# A helical minibinder against a DUF1878 protein

The starting design was an 85-residue minibinder that laid its second and third helices against a DUF1878 domain-containing protein from Bacillota. All structures and effects on binding described here were computed, and none was measured in an experiment.

Target sequence: MLINEEQNETINFHLQLLSRTIDMNRFPFTKLVIEKNITKSDYEKLFNMLNELERQYKKQKEEGFLDFSSLLVQFAGMLNERFEPTTLVYALKKEGYYPSLMSEFIKILES

Starting design: MEILRRLGRRVIRLVKEGKVEELAKLVVKMLEEAAEERQEAETEDELRKIMLIEEMLNYVEKMYAEGDLDPDKGARKLRRILARV

Along binder helix 2, Val20, Ala24, Val28 and Leu31 covered a strip of the target that included Ser69, Leu72, Ala76 and Pro85. The binder's Glu21 and Lys25 hydrogen-bonded to target Ser111, while its Glu32 and Arg38 reached target Thr86 and Glu81, respectively. Binder helix 3 set Glu61, Tyr64 and Ala65 against the target's helical face from Ser70 to Met78.

Each design was made from, and compared with, the best one so far, called the baseline. All mutations were in the binder.

## The helix 2 face and its helix 3 neighbours

The first design combined V28A and L57V. Val28 had nestled among target Leu72, Pro85 and Leu109, whereas Leu57 only grazed target Gly77. The predicted effect on affinity was strongly detrimental, and the starting design remained the baseline. The variant could not be placed reliably on the target. Alanine may have left a hydrophobic patch underfilled, although the two mutations were not tested apart.

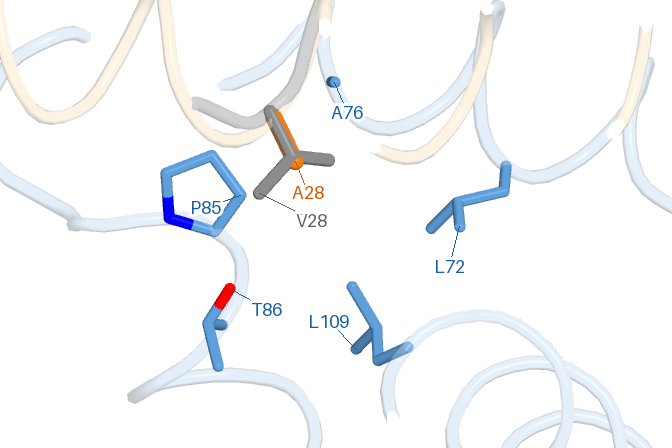
V28A is shown with the old side chain in gray, the new one in orange, and target Leu72, Pro85, Leu109 and their neighbours in blue. Only one of the repeated predictions is pictured each time, with dashes for its possible hydrogen bonds; some don't hold up in repeat predictions, and the text doesn't count them.

V20L and E21L changed adjacent residues: Val20 had rested on target Ser69 and Ser70, and Glu21 had hydrogen-bonded to target Ser111. In this variant, the modelled bond with the target was weaker than in the baseline, and neither mutation was kept. Its position on the target was uncertain. A leucine side chain cannot form hydrogen bonds, so the pair perhaps suited this serine-rich edge poorly.

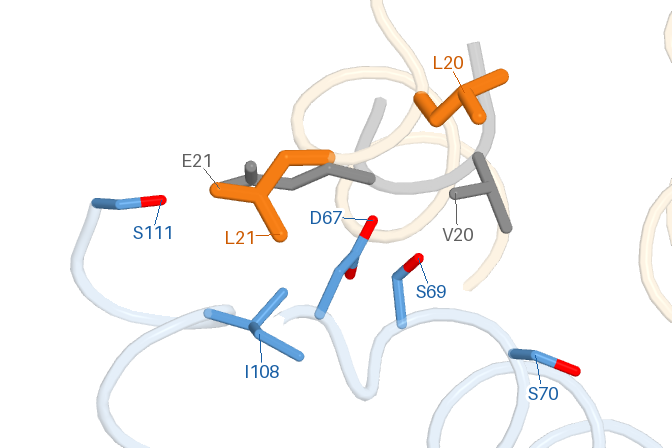
V20L and E21L are shown with target Asp67, Ser69, Ser70, Ile108 and Ser111.

L31R came together with E32D. Leu31 had lain against target Ala76 and Pro85, and Glu32 had hydrogen-bonded to the backbone and side chain of target Thr86. The interface was predicted to bind about as well as before, so the baseline stood. Arg31 still touched target Pro85 and hydrogen-bonded to the target backbone at Ala76 and Gly77. Asp32 held target Thr86 but lay near the like charge of target Glu84, and binder Arg38 lost its salt bridge. Gains and losses may have cancelled.

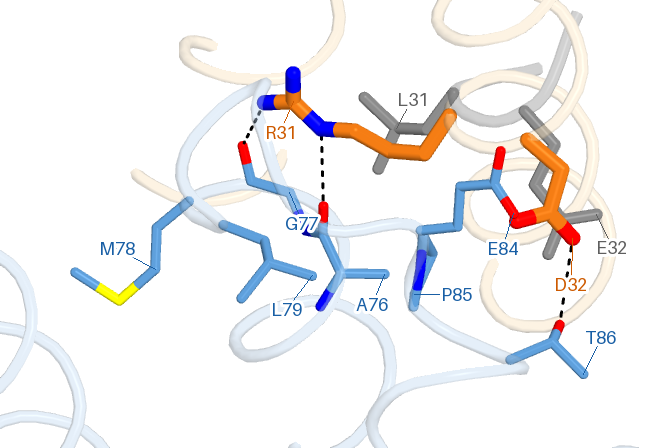
L31R and E32D are shown with target residues including Ala76, Gly77, Glu84, Pro85 and Thr86.

The next design paired K25M with Y64Q. Lys25 had leaned on target Ile108 and hydrogen-bonded to target Ser111, while Tyr64 covered target Ser70 and Val73. The pair was expected to leave the binder far less able to bind, and was dropped. No dependable binding geometry emerged. Removing the lysine's amine and the tyrosine's ring could have loosened both helices at once, but the share of each is unknown.

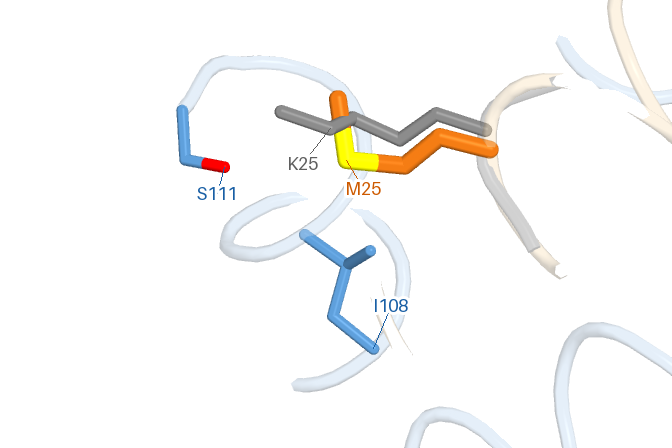
K25M is shown beside target Ile108 and Ser111, with the variant laid onto the earlier design's pose.

## The target loop around Glu81 and Glu84

E32D was then made alone, shortening the acidic side chain that had hydrogen-bonded to target Thr86. Its computed effect on affinity was beneficial, and this design became the baseline. Asp32 engaged both the backbone and side chain of target Thr86, despite sitting near target Glu84. Binder Asn58 gained a hydrogen bond to the backbone of target Gly77, and binder Arg38 traded its salt bridge for simple packing. The shorter side chain may have let the helices settle more favorably. By comparison, L31R had probably offset this benefit in the earlier pair.

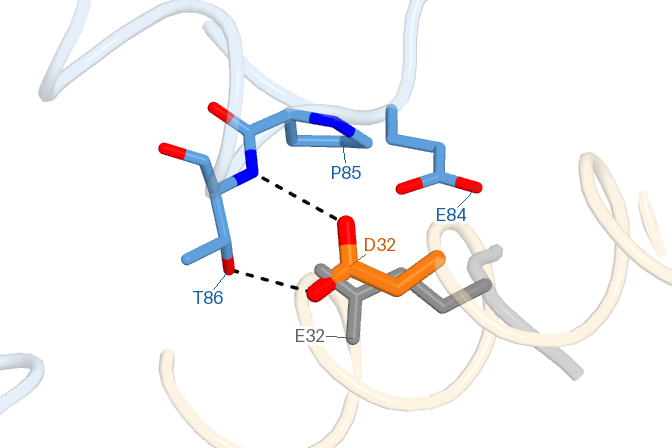
E32D is shown with target Glu84, Pro85 and Thr86.

R38W put a bulky aromatic ring in place of the arginine that lay against target Glu81. The variant's hold on the target was predicted to be far weaker than the baseline's, so Arg38 stayed. The modelled complex was too uncertain to yield contacts. A flexible, positive side chain plausibly suited this acidic spot better than a rigid indole.

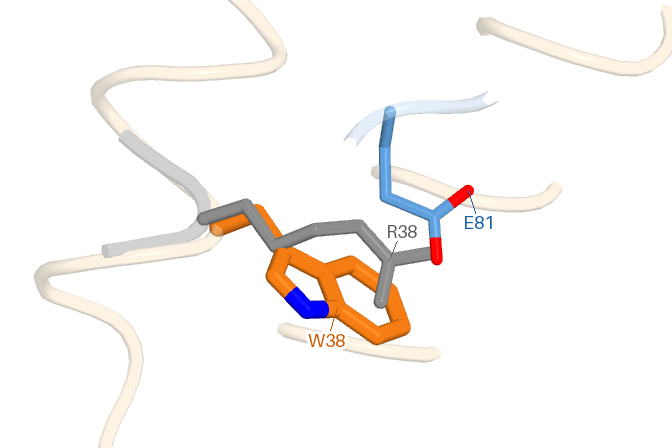
R38W is shown next to target Glu81.

E21H and A35Y lay far apart on helix 2. Glu21 had hydrogen-bonded to target Ser111, and Ala35 had touched target Glu84. The resulting interface was computed to bind far better, and both mutations entered the baseline. Tyr35 spread across target Arg82, Phe83 and Glu84 and hydrogen-bonded to target Lys36. His21 kept the link to target Ser111, added a hydrogen bond to target Ser69 and pressed against target Ile108. Binder Arg38 also recovered its salt bridge. Both rings seemed to engage underused surface, though neither mutation could be credited alone.

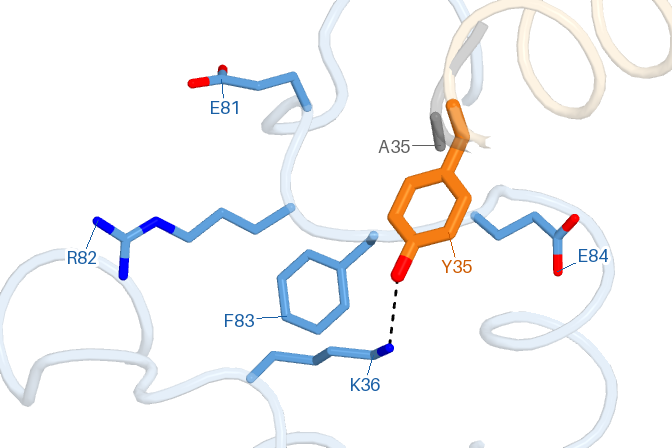
A35Y is shown with target Lys36, Glu81, Arg82, Phe83 and Glu84.

## The target edge at Ser69 and Ile108

H21K was combined with D68E. His21 had spanned target Ser69, Ile108 and Ser111, while Asp68 sat in a binder loop without lasting contact with the target. The pair was expected to leave the binder less able to bind, and was not kept. Lys21 retained only the hydrogen bond to target Ser111, and Glu68 remained unengaged. The contacts lost at position 21 were the likelier cause, although a loop effect could not be excluded.

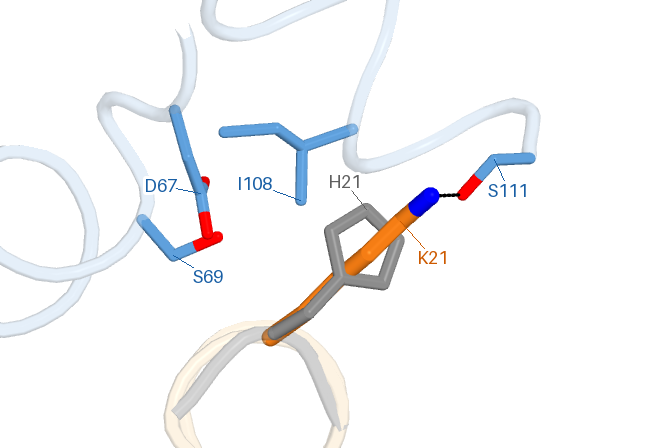
H21K is shown with target Asp67, Ser69, Ile108 and Ser111.

H21R replaced the same histidine, with its links to the target's serines and Ile108, by arginine. Essentially no effect on affinity was predicted, and His21 was retained. Arg21 gave up the serine hydrogen bonds but stayed against target Ile108 and formed a salt bridge with target Asp67. This suggested that the position could use different polar partners, provided it also packed against the isoleucine.

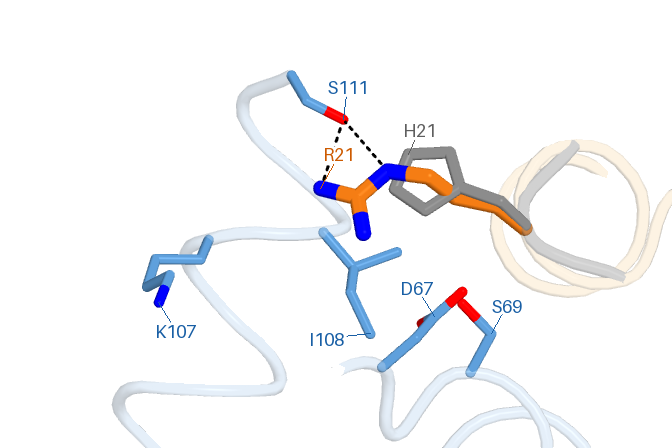
H21R is shown with target Asp67, Ser69, Lys107, Ile108 and Ser111.

## The target helix from Val73 to Met78

L57A trimmed a helix 3 leucine that had only brushed target Gly77. In this variant, the modelled bond with the target was stronger than in the baseline, and the mutation was carried forward. Ala57 made the same marginal contact, while binder Val20 lost touch with target Ser70 and the binder's Arg38 salt bridge disappeared. These contacts did not explain the gain. Less bulk may have eased the fit of helix 3.

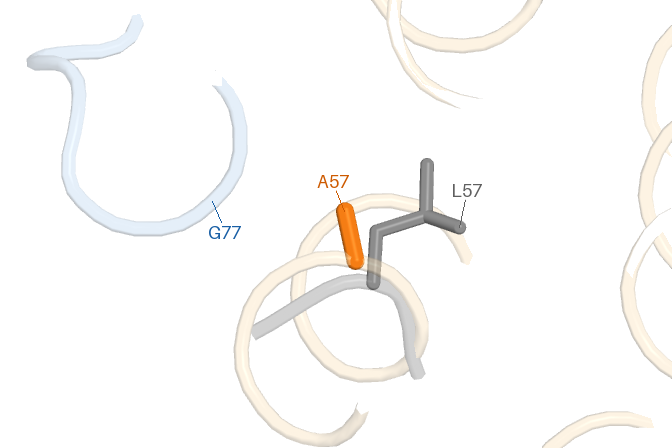
L57A is shown opposite target Gly77.

V27S and E61D were made together. Val27 had skimmed target Ala76, and Glu61 had stretched along target Gln74, Gly77 and Met78. The interface was predicted to bind worse, and the baseline was unchanged. Ser27 made no consistent contact, and Asp61 kept target Gln74 and Gly77 but fell short of target Met78. Either the reduced reach or the loss of a nonpolar side chain at position 27 could have been responsible.

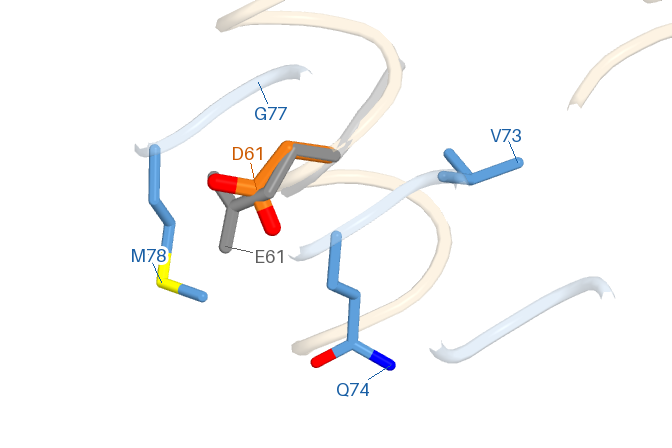
E61D is shown with target Val73, Gln74, Gly77 and Met78.

A57S added a hydroxyl to the alanine at the fringe of target Gly77. It was expected to leave the binder about as able to bind as before, and Ala57 stayed. Ser57 touched that glycine just as lightly, which suggested that small size mattered more here than polarity.

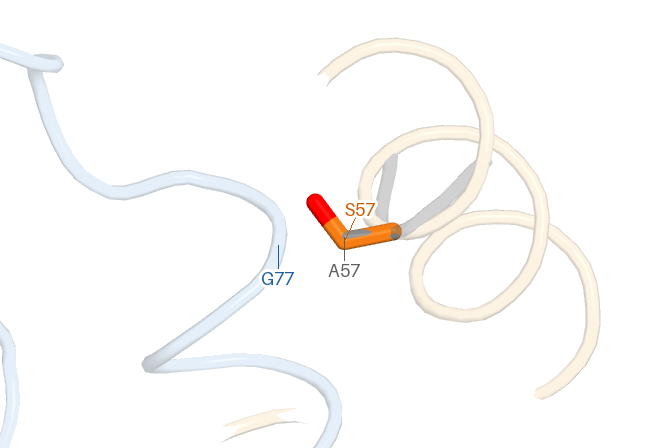
A57S is shown opposite target Gly77.

L23F enlarged a helix 2 residue that had made only glancing contact with target Val73. The computed effect on affinity was strongly detrimental, so Leu23 was kept. Phe23 found no stable partner on the target. Elsewhere, binder Val20, Lys25 and Ala65 lost their packing against target Ser69, Ile108 and Gln74, respectively. Losses on both helices suggested that the ring had disturbed the binder's own packing and shifted its binding face.

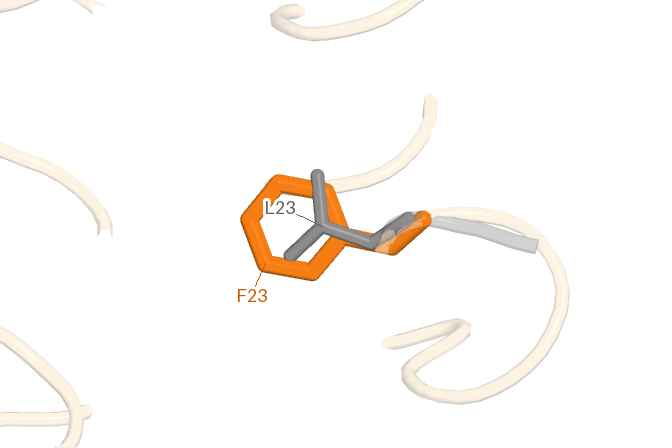
L23F is shown with no target residue near enough to be drawn.

L31V shortened the leucine that sat against target Ala76 and Pro85. The predicted bond with the target was about as strong as in the baseline, which kept Leu31. Val31 lost target Ala76 but still met target Pro85, and binder Val20 regained target Ser70. A smaller nonpolar residue that reached the proline was apparently enough.

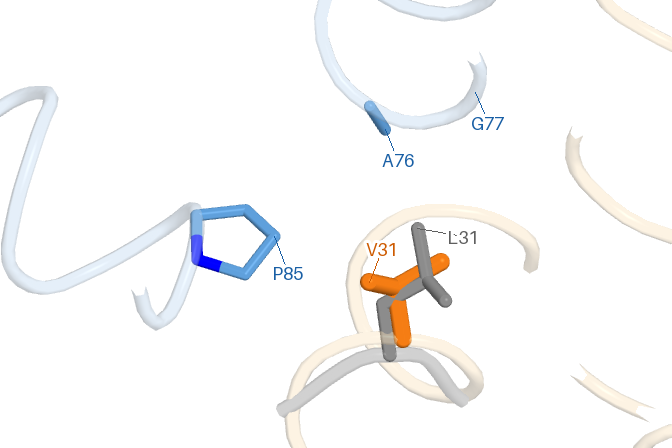
L31V is shown with target Ala76, Gly77 and Pro85.

## The polar margins of the interface

D32P was paired with E61K. Asp32 had hydrogen-bonded to target Thr86 and rested against target Glu84, while Glu61 lay along target Gln74, Gly77 and Met78. This interface was computed to bind far worse, and both mutations were discarded. No trustworthy placement on the target was obtained. Proline probably distorted helix 2 besides removing the hydrogen-bonding side chain, and the charge reversal at position 61 could not be judged separately.

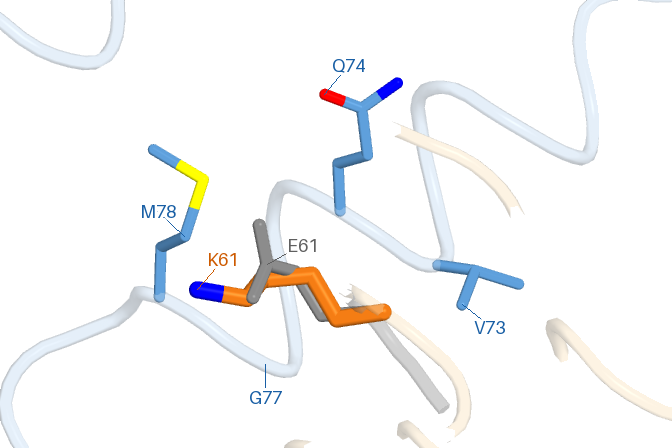
E61K is shown with target Val73, Gln74, Gly77 and Met78.

V20N and K25L made one site polar and the other nonpolar. Val20 had sat on target Ser69, and Lys25 had contacted target Ile108 and hydrogen-bonded to the backbone of target Ser111. The pair was predicted to leave the binder far less able to bind, and was dropped. Asn20 hardly reached target Ser69. Leu25 lay against target Ile108 and Leu109 but lacked the hydrogen bond. The added hydrophobic contact apparently could not make up for the combined losses.

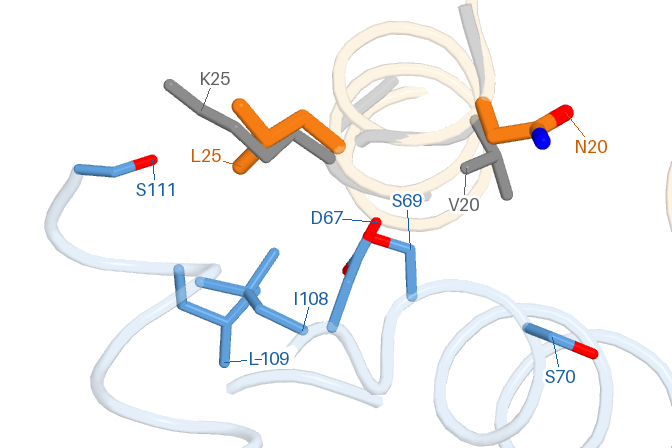
V20N and K25L are shown with target residues including Ser69, Ile108, Leu109 and Ser111.

A65N placed an amide on the helix 3 residue that abutted target Gln74. No appreciable effect on affinity was expected, and Ala65 remained. Asn65 touched the same glutamine without adding a hydrogen bond, so the site seemed to tolerate a somewhat larger residue without benefiting from it.

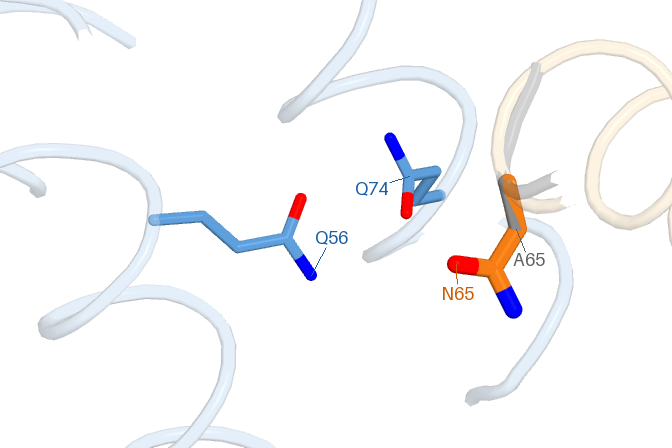
A65N is shown with target Gln56 and Gln74.

## The whole interface

The best design overall carried E21H, E32D, A35Y and L57A. It was predicted to bind far better than the starting design, and its interface was modelled with confidence.

Final design: MEILRRLGRRVIRLVKEGKVHELAKLVVKMLDEAYEERQEAETEDELRKIMLIEEMANYVEKMYAEGDLDPDKGARKLRRILARV

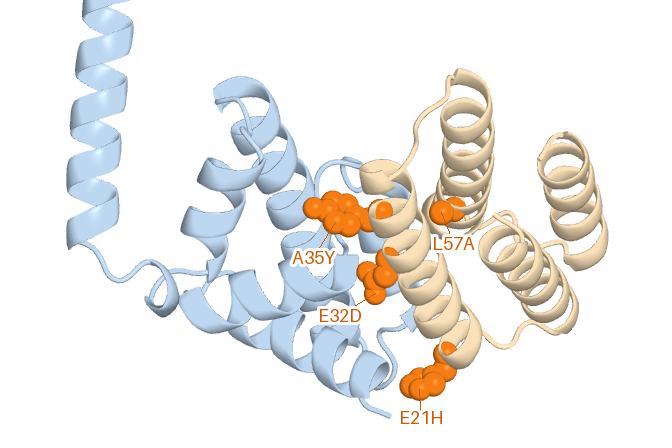
The whole final complex is shown with the target in pale blue, the binder in pale orange and the side chains that differ from the start as orange spheres.

The predictions favored a nonpolar stripe on binder helix 2, made of Val20, Ala24, Val28 and leucine or valine at position 31, over target Ser69, Leu72, Pro85 and Leu109. At one end, they favored histidine or arginine at binder position 21, along with Lys25, each combining polar bonds with packing on target Ile108. At the other end, they favored the short Asp32 against target Thr86 and Arg38 beside target Glu81. Binder Tyr35, assessed only together with His21, covered the intervening target loop. On binder helix 3, the preferred set was alanine or serine at position 57, the long Glu61 reaching target Met78, and Tyr64 over target Ser70 and Val73. Binder position 65 accepted alanine or asparagine.

The clearest things to avoid in the binder were phenylalanine at position 23 and tryptophan at 38, each predicted to be very costly alone. With less certainty, because the mutations came in pairs, the predictions also disfavored shrinking Val28 or Glu61, replacing Val20 or Tyr64, making positions 21 or 25 nonpolar, and putting proline at position 32.